Scientist: The target is Ribonuclease P protein component, with this sequence: MPAAPRAARACRPDSTVDGARFERRARLVRKAEFQTVFDRAEKSADRYFTVLACSNSLEHARLGLAISKRNAKLAVLRNSIKRIIRESFRHQLATLGGVDFVVMARPGLSGVEHRLLFESLNRHWARLAKRCVRC
The starting antibody Fv, heavy chain then light chain: VH: EVQLVESGGGLVQPGGSLRLSCAASGYSLRRAYVHWVRQAPGKGLEWVGMIDVRYGTTRFNPNFKDRFTISADTSKNTAYLQMNSLRAEDTAVYYCATQDIIWPESIYWGQGTLVTVSS VL: DIQMTQSPSSLSASVGDRVTITCKSSQSIDSPDRLGVIYAWYQQKPGKAPKLLIYWIDILQSGVPSRFSGSGSGTDFTLTISSLQPEDFATYYCQQIDDYLWTFGQGTKVEIK

Here is the predicted structure of the unmutated complex.
């Protein structure tokens, strides 16, 4: 019964995958991991986000969030932005390769249509994945 | 409070050299590109060039030849514009400005220092 | 080789007038490959450093009066002063920031009658 040992982690979200464990492997959690991205990153910024990216030695992408109270004062806004970023990242996870990302939100996102935030993030992922693969 | 203070301007003869300083307080230049911008009397703003202070790498307006260099000393939180082989057309007020690397719209300007190139 | 053309080069207007200044970029500001480019406006008074008014086309800098606004699409972005005040006598510059590369428009001198 050979299907059980799969070498490749699924690159695409699946309703049967443990979301909590999948998210843990795809998270940056250590201060040193964030610092490496800040020190060496390729960057992409627009009016909504600054996104930093750095190649890692893993087979999959990871995501760190740096959503400050200074830039998003209300907790409900911060949680909404974080959810949008995680959802956008999850949809791209299979295509991103071994890249660590840090996403920082700009001030002034209250009232911005969520479609625009998803479009912004999708452009950032695509641009940075290309840059990090070529590097 | 962030302040950028340019210094080192003055009167210099054609063919001479001058080093301008841009001293920062309240803001670490390691966070920034430091730009130099000049403005001849009665004229517009002209970008001279920049340094990425983290790496020491520089870029220049292609209208300048190899006469100018930009450097930084992070221990003094100061950037420099070295100008050589000066010409009368280099007479201008020279500004430094910081552009934050993470928040690139966050820009601080100095008040400028006057360079006069005249016989 | 990106160029910007700012117009008009000068104008005279009365207090209370609506004033519009335009920059034209040689490339569309809406292009996907221009994602990270900042389009900005500055005010400069004689003897002073430029003061940032608007960035990211339409975001007002903190402390700038609400009579200033920005807009843009295609190759054009504009600065509007909805009701000109005596303190708005100045020269205005557009700017494009493409990563480390700064490009300024030629300037517009605004004179109040």
């Amino acid at each position: 019964m050979p299907a059980a040992p799969r070498a490749a982690r699924a690159c695409r979200p699946d309703s049967t995958v443990d979301g909590a464990r999948f998210e843990r492997r795809a998270r940056l959690v250590r201060k040193a991991e964030f610092q490496t991205v800040f020190d060496r990153a390729e960057k992409s910024a627009d009016r909504y986000f600054t996104v930093l990216a750095c190649s890692n030695s893993l087979e999959h992408a990871r995501l760190g969030l740096a959503i400050s109270k200074r830039n998003a004062k209300l907790a409900v806004l911060r949680n909404s932005i974080k959810r949008i970023i995680r959802e956008s990242f999850r949809h791209q996870l299979a295509t991103l390769g071994g890249v660590d990302f840090v996403v920082m939100a700009r001030p002034g996102l209250s009232g911005v249509e969520h479609r625009l935030l998803f479009e912004s993030l999708n452009r950032h992922w695509a641009r940075l994945a290309k840059r990090c693969v070529r590097c | 409070e962030v302040q950028l203070v340019e210094s080192g301007g003055g009167l210099v003869q054609p063919g001479g050299s001058l080093r301008l300083s841009c001293a920062a307080s309240g803001y670490s230049l390691r966070r920034a590109y430091v730009h130099w911008v000049r403005q001849a009397p009665g004229k517009g703003l002209e970008w001279v060039g920049m340094i990425d202070v983290r790496y020491g790498t520089t870029r220049f307006n292609p209208n300048f030849k190899d006469r100018f260099t930009i450097s930084a000393d992070t221990s003094k939180n100061t950037a420099y514009l070295q100008m050589n082989s000066l010409r009368a057309e280099d007479t201008a007020v020279y500004y430094c400005a910081t552009q934050d690397i993470i928040w690139p719209e966050s820009i601080y300007w100095g008040q400028g220092t006057l360079v006069t190139v005249s016989s | 080789d990106i160029q910007m053309t700012q117009s008009p080069s000068s104008l005279s207007a009365s207090v209370g007038d609506r004033v519009t200044i335009t920059c034209k970029s040689s490339q569309s500001i809406d292009s996907p490959d221009r994602l990270g480019v900042i389009y900005a406006w500055y005010q400069q008074k004689p003897g002073k450093a430029p003061k940032l008014l608007i960035y990211w086309i339409d975001i007002l800098q903190s402390g700038v009066p609400s009579r200033f606004s920005g807009s843009g699409s295609g190759t054009d972005f504009t600065l509007t002063i909805s009701s000109l005040q005596p303190e708005d006598f100045a020269t205005y510059y557009c700017q494009q920031i493409d990563d480390y590369l700064w490009t300024f428009g030629q300037g517009t001198k605004v004179e109040i009658k």
The structures and every binding effect we discuss here are computed predictions, not measurements. Residues are numbered in order along each chain. For the first trial, tell me what heavy I102Q, in CDR-H3, does to affinity for the target.

Colleague: Lowers it, by a large predicted margin. In the starting design, heavy Ile102 rests against the target's Phe38 and Met104, and its backbone hydrogen-bonds to Thr50. With Gln102 the model finds no reliable way to dock the pair, so there are no new contacts to compare. A likely reason is that a polar side chain suits this greasy patch poorly. The starting design remains the working design.

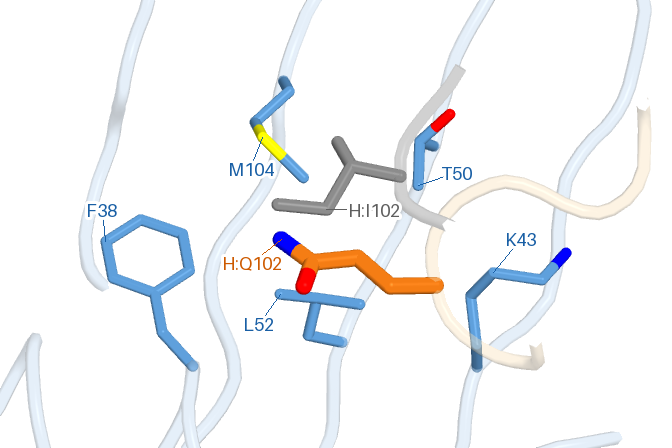
Heavy I102Q, with the old side chain in gray, the new one in orange and the target's Phe38, Lys43, Thr50, Leu52 and Met104 in blue. Only one of the repeated predictions is pictured each time, with dashes for its possible hydrogen bonds; the text follows the consensus of the predictions, so the two can differ.

Scientist: The next trial pairs heavy E105L, in CDR-H3, with light D99T, in CDR-L3. If you have time, could you check for me whether the pair gives the target a stronger partner than the working design?

Colleague: No, a much weaker one is predicted. Heavy Glu105 forms a salt bridge with the target's Arg106, and light Asp99 forms one with Lys43. Neither Leu105 nor Thr99 carries a charge, so both salt bridges are given up, and no dependable docked structure comes out. Losing two charge pairs probably hurts, but this trial can't say which mutation matters more. The working design stays as it was.

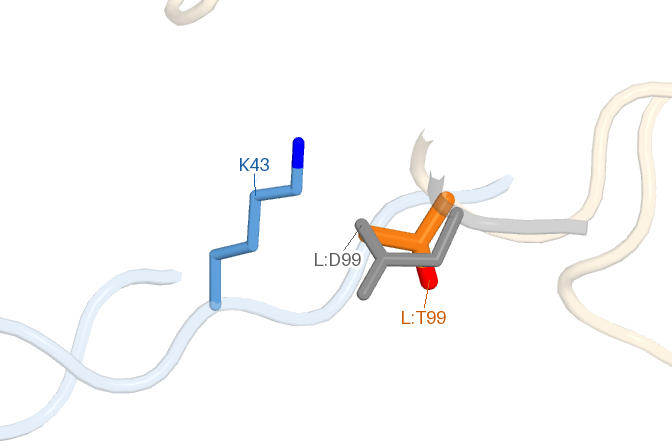
Light D99T, laid onto the earlier design's pose, with the target's Lys43.

Scientist: Now heavy W103F, in CDR-H3, together with light Y55R, in the light-chain framework. If we introduced both, should we expect the binder to improve?

Colleague: No, expect a steep decline, according to the predictions. Heavy Trp103 lies across Met104, Ala105 and Arg106 of the target, while light Tyr55 has no lasting contact with it. The model can't place the double mutant with any confidence. Phenylalanine is aromatic too, but smaller, so it may cover less of that strand. Since light Y55R came along, the blame can't be assigned. Neither mutation is kept.

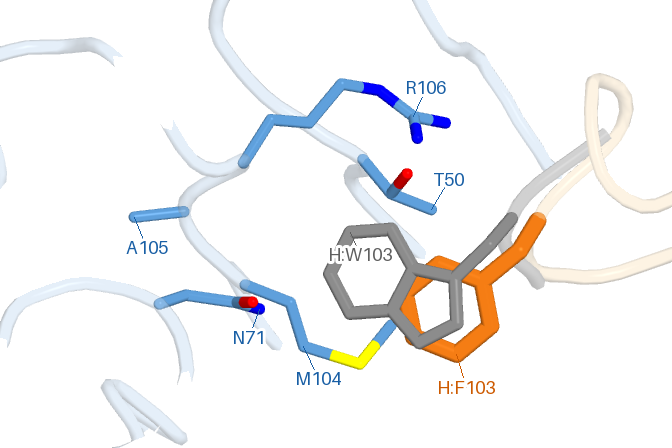
Heavy W103F, with the target's Thr50, Asn71, Met104, Ala105 and Arg106.

Scientist: Tell me what heavy R31Y, in CDR-H1, and light G36N, in CDR-L1, do to affinity for the target.

Colleague: Together they raise it, in the predictions. Heavy Arg31 had no steady partner; Tyr31 hydrogen-bonds to the target's Asp39. Light Gly36 made only slight contact with Ala45 and Arg127; Asn36 hydrogen-bonds to Ser44, Arg127 and the backbone of Ala45, and also rests against Arg127. Elsewhere, heavy Arg54 gains a hydrogen bond to the backbone of Ala41, while light Leu35 gives up Asp46. The new polar contacts probably help, though the two mutations aren't separated. Both carry forward in the new working design.

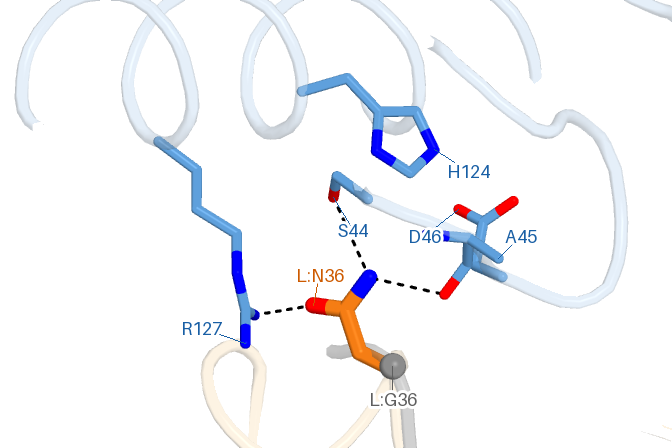
Light G36N, with the target's Ser44, Ala45, Asp46, His124 and Arg127.

Scientist: On that design, the next trial makes light P32E and L35I, both in CDR-L1. Could you check whether they give the target a stronger partner than the working design?

Colleague: No, a weaker one, by prediction. Light Pro32 only grazes the target's Arg123, and Glu32 finds no steady contact at all. Light Leu35 packs against Arg123; Ile35 does that and reaches Asp46 as well. Heavy Arg54 loses its hydrogen bond to the backbone of Ala41, which may contribute, but the contacts don't clearly explain the drop or divide it between the two. Both are dropped.

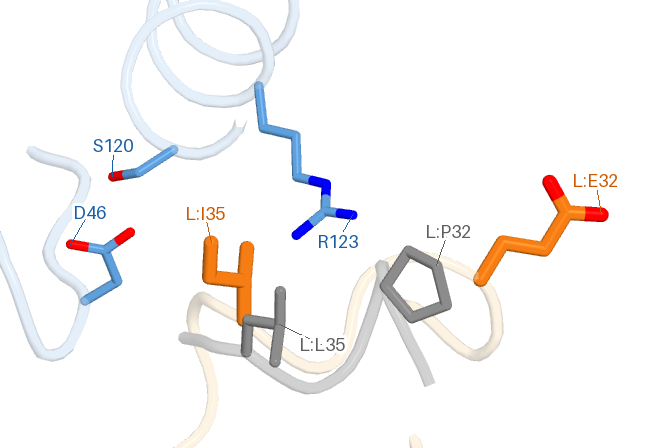
Light P32E and L35I, with the target's Asp46, Ser120 and Arg123.

Scientist: Next come heavy P104I, in CDR-H3, and light L35Q. If we introduced them, should we expect the binder to improve?

Colleague: No, a large decline is expected from the modelling. Heavy Pro104 sits against the target's Ala45, whereas Ile104 sits against Lys43. Light Leu35 leans on Arg123, whereas Gln35 leans on Arg127. Heavy Tyr33 gains a hydrogen bond to Lys43, but heavy Tyr55 loses its hydrogen bond to the backbone of Arg40, heavy Ile101 leaves Lys43, and the backbone of heavy Ile102 lets go of Thr50. Those wider losses plausibly outweigh the gain. Which mutation sets them off is unresolved, and the working design is unchanged.

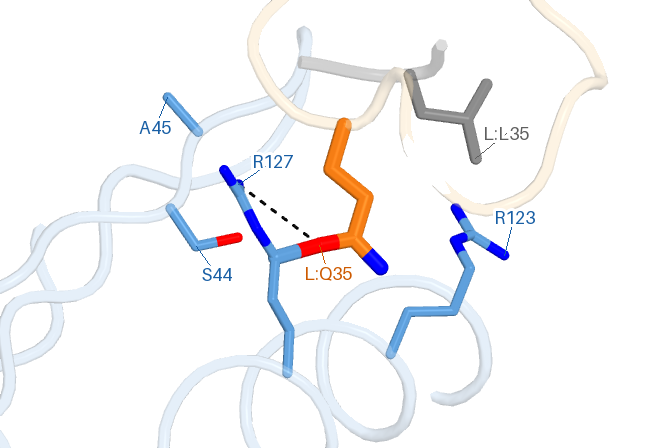
Light L35Q, with the old binder laid onto the new pose, and the target's Ser44, Ala45, Arg123 and Arg127.

Scientist: Tell me what heavy G26P, in CDR-H1, and heavy W103S do to affinity for the target.

Colleague: They lower it, as predicted for the pair. Residue 26 has no steady contact with the target as either glycine or proline. At 103, the tryptophan covers Met104, Ala105 and Arg106, while Ser103 keeps only a hydrogen bond to Arg106. Losing that broad aromatic surface is a reasonable explanation, though G26P could contribute in ways the contacts don't show. Gly26 and Trp103 stay.

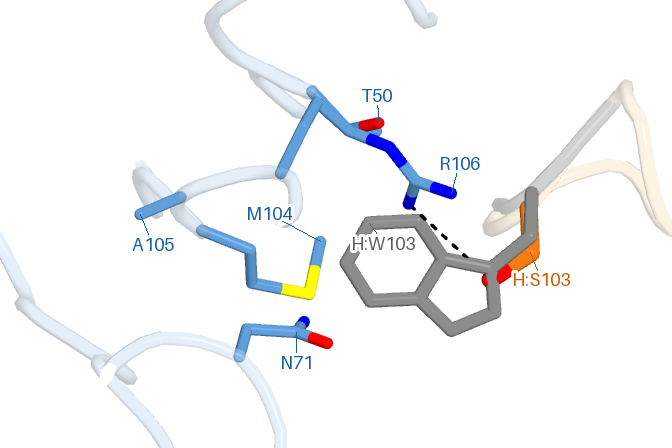
Heavy W103S, with the target's Thr50, Asn71, Met104, Ala105 and Arg106.

Scientist: This trial has light P32I, in CDR-L1, and light W56Y, in CDR-L2. Do they make a stronger partner for the target than the working design?

Colleague: No, a weaker one is predicted, and the contacts don't say why. Light Ile32 does more than Pro32 did: it packs on the target's Arg123 and makes a backbone hydrogen bond to it. Light Tyr56 keeps what Trp56 had, namely packing on Asp46 and Arg47 and a backbone hydrogen bond to Arg47, and adds a hydrogen bond to the backbone of Asp46. A longer contact list evidently doesn't guarantee a better prediction. Neither mutation is kept.

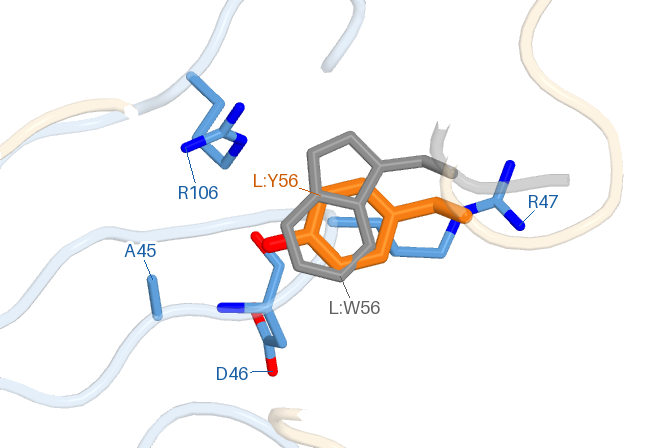
Light W56Y, with the target's Ala45, Asp46, Arg47 and Arg106.

Scientist: Should we expect improvement from heavy Y31S, in CDR-H1, with light L35Y, in CDR-L1?

Colleague: No, the predictions point to a decline. Heavy Tyr31 hydrogen-bonds to the target's Asp39, and Ser31 reaches nothing steadily. Light Tyr35 gains plenty over Leu35: contact with Asp46, His124 and Arg127 besides Arg123, plus hydrogen bonds to Ser44 and the backbone of Arg123. Meanwhile, heavy Arg54 and Tyr55 lose their hydrogen bonds to the backbones of Ala41 and Arg40, and light Asn36 no longer packs on Arg127. Serine is probably too small to replace the tyrosine, but the trial doesn't isolate it. The working design stands.

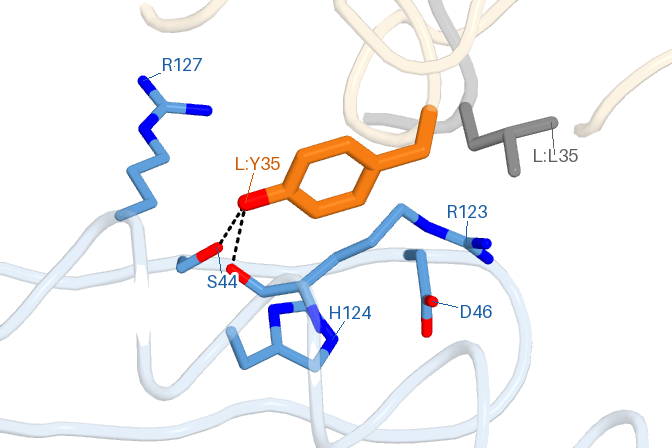
Light L35Y, with the target's Ser44, Asp46, Arg123, His124 and Arg127.

Scientist: A single mutation now: tell me what heavy E105V, in CDR-H3, does to affinity for the target.

Colleague: Lowers it, and the predicted loss is large. Heavy Glu105 holds the target's Arg106 in a salt bridge. Valine has no charge to offer, and the model no longer gives a trustworthy docked structure. Because nothing else changes, the drop belongs to this mutation, and the missing negative charge is the likeliest reason. Glu105 stays.

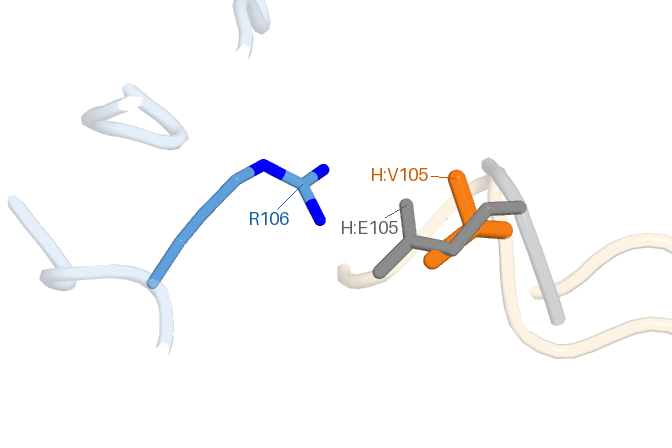
Heavy E105V, with the target's Arg106.

Scientist: Next, heavy I102F, in CDR-H3, with light D33K, in CDR-L1. Is the result a stronger partner for the target than the working design?

Colleague: Yes, a stronger partner is predicted. Heavy Phe102 keeps Ile102's contacts with Phe38 and Met104, and its backbone hydrogen bond to Thr50, while adding Leu52. Light Asp33 had no steady contact, and Lys33 comes only lightly against Arg123. Heavy Tyr31 also gains a hydrogen bond to Gln35, and light Leu35 reaches His124, though light Asn36 loses its contacts with Arg127. The larger aromatic ring probably fills the greasy patch better, but D33K's share is unknown. Both mutations join the working design.

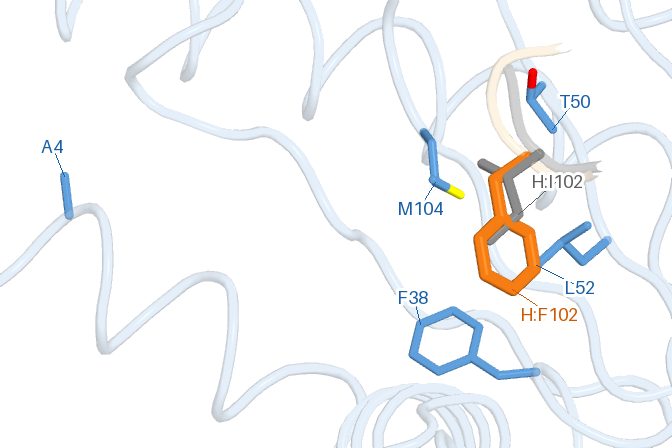
Heavy I102F, with the target's Ala4, Phe38, Thr50, Leu52 and Met104.

Scientist: If we introduced light L35R, in CDR-L1, and light D58E, in CDR-L2, should we expect the binder to improve?

Colleague: No, expect a decline, on the modelled evidence. Light Leu35 now touches Asp46, Arg123, His124 and Arg127 of the target; Arg35 keeps only Arg123, a residue of the same charge. Light Asp58 has a salt bridge with Arg47, but Glu58 merely brushes that arginine, despite its matching charge. Like charges meeting at 35 and a lost salt bridge at 58 are both plausible causes, and they can't be separated here. Leu35 and Asp58 are retained.

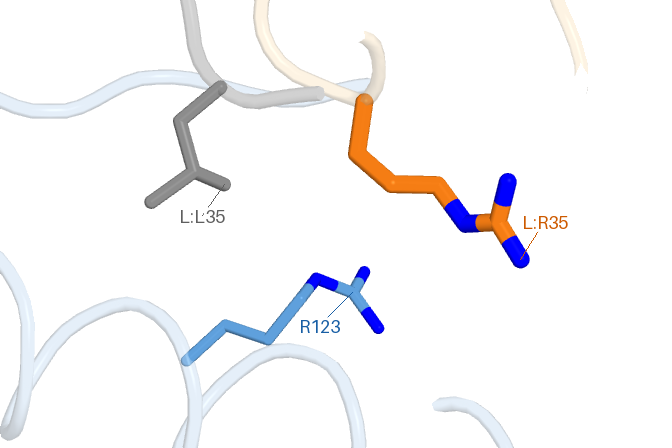
Light L35R, with the old binder laid onto the new pose, and the target's Arg123.

Scientist: Back to the heavy chain: tell me what F102G does to affinity for the target.

Colleague: Lowers it, in the predictions. Phe102 packs on the target's Phe38, Leu52 and Met104. Gly102 keeps the backbone hydrogen bond to Thr50 but has no side chain to cover those three. Heavy Arg30 also loses its salt bridge with Asp39. As the only mutation, F102G accounts for the drop, most likely through the lost greasy contact. Phe102 stays.

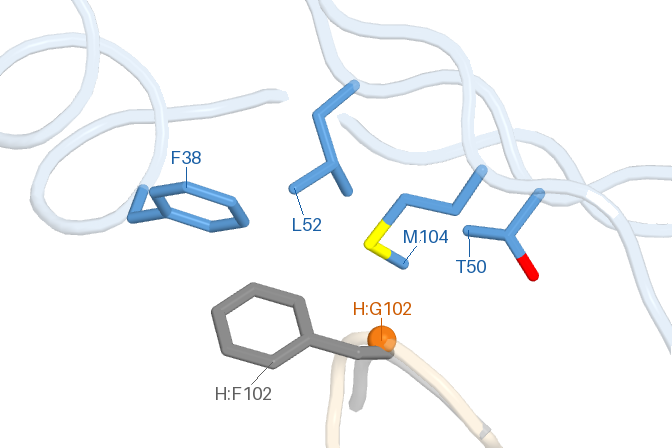
Heavy F102G, with the target's Phe38, Thr50, Leu52 and Met104.

Scientist: Light P32E returns, this time alone. Does it give the target a stronger partner than the working design?

Colleague: No, an equivalent one, as far as the predictions can tell. Light Pro32 has no steady contact here, whereas Glu32 hydrogen-bonds to the target's Tyr48 and, through its backbone, to Arg123. The contacts don't show why these additions bring no benefit. The working design keeps Pro32.

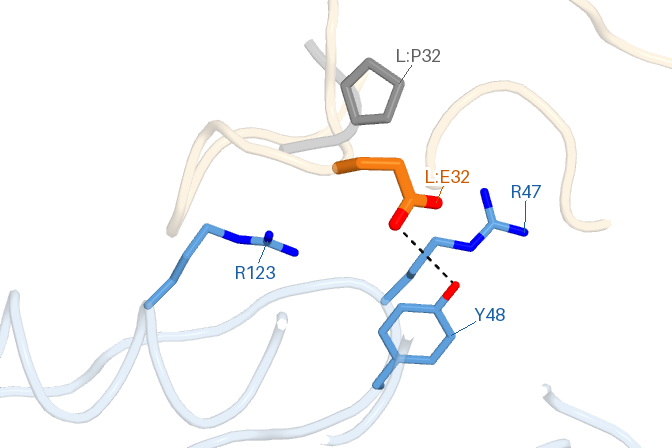
Light P32E, with the target's Arg47, Tyr48 and Arg123.

Scientist: And heavy Y55F, in CDR-H2: should we expect the binder to improve?

Colleague: Yes, improvement is expected from the modelling. Heavy Tyr55 hydrogen-bonds to the backbone of the target's Arg40; Phe55 gives that up and packs on Arg40 instead. The ring evidently serves without its hydroxyl, perhaps because a less polar side chain is easier to bury. This is a lone mutation, so the gain is its own, and it enters the working design.

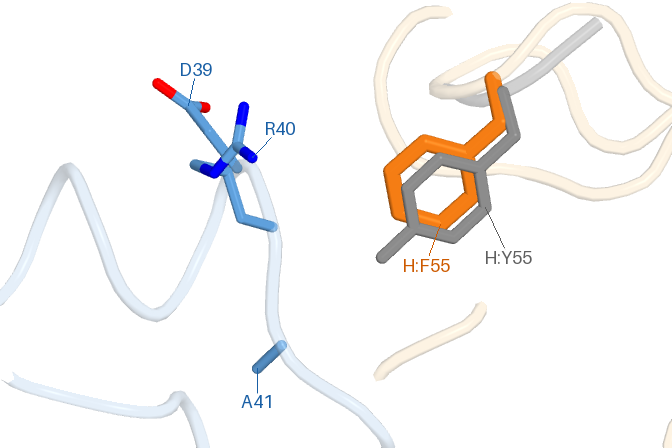
Heavy Y55F, with the target's Asp39, Arg40 and Ala41.

Scientist: That covers every trial. Which design is best overall?

Colleague: The one carrying heavy R31Y, Y55F and I102F with light D33K and G36N. It is predicted to bind far better than the starting design. Its sequence: VH: EVQLVESGGGLVQPGGSLRLSCAASGYSLRYAYVHWVRQAPGKGLEWVGMIDVRFGTTRFNPNFKDRFTISADTSKNTAYLQMNSLRAEDTAVYYCATQDIFWPESIYWGQGTLVTVSS VL: DIQMTQSPSSLSASVGDRVTITCKSSQSIDSPKRLNVIYAWYQQKPGKAPKLLIYWIDILQSGVPSRFSGSGSGTDFTLTISSLQPEDFATYYCQQIDDYLWTFGQGTKVEIK

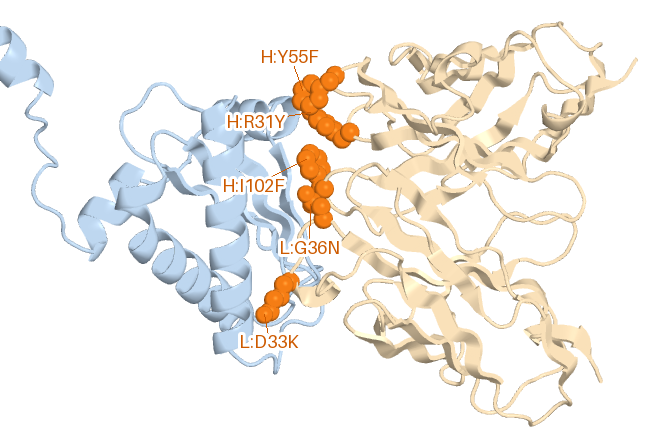
The whole complex, with the target in pale blue, the binder in pale orange and the side chains that differ from the start as orange spheres.

Scientist: So what does this target want from a binder?

Colleague: The predictions favor a greasy, preferably aromatic side chain at heavy 102, against Phe38, Leu52 and Met104; glutamine and glycine both fare worse there. They favor acids facing the target's basic residues. Heavy Glu105 opposite Arg106 has the firmest support, while light Asp99 opposite Lys43 and Asp58 opposite Arg47 were only tested alongside other mutations.

Keeping heavy Trp103 broad and aromatic also looks wise, as does keeping light Leu35, where isoleucine, glutamine, tyrosine and arginine all came out worse, though always in company. Heavy Tyr31 and light Asn36 appear to suit the polar stretch from Asp39 to Ala45, with the same caution. At heavy 55, phenylalanine is favored over tyrosine.

What to avoid is removing the acid at heavy 105, or putting polar or missing side chains at heavy 102. Adding positive charge beside Arg123 is a likely risk too. And don't judge a mutation by its number of contacts alone: several trials gained some and were still predicted to bind no better.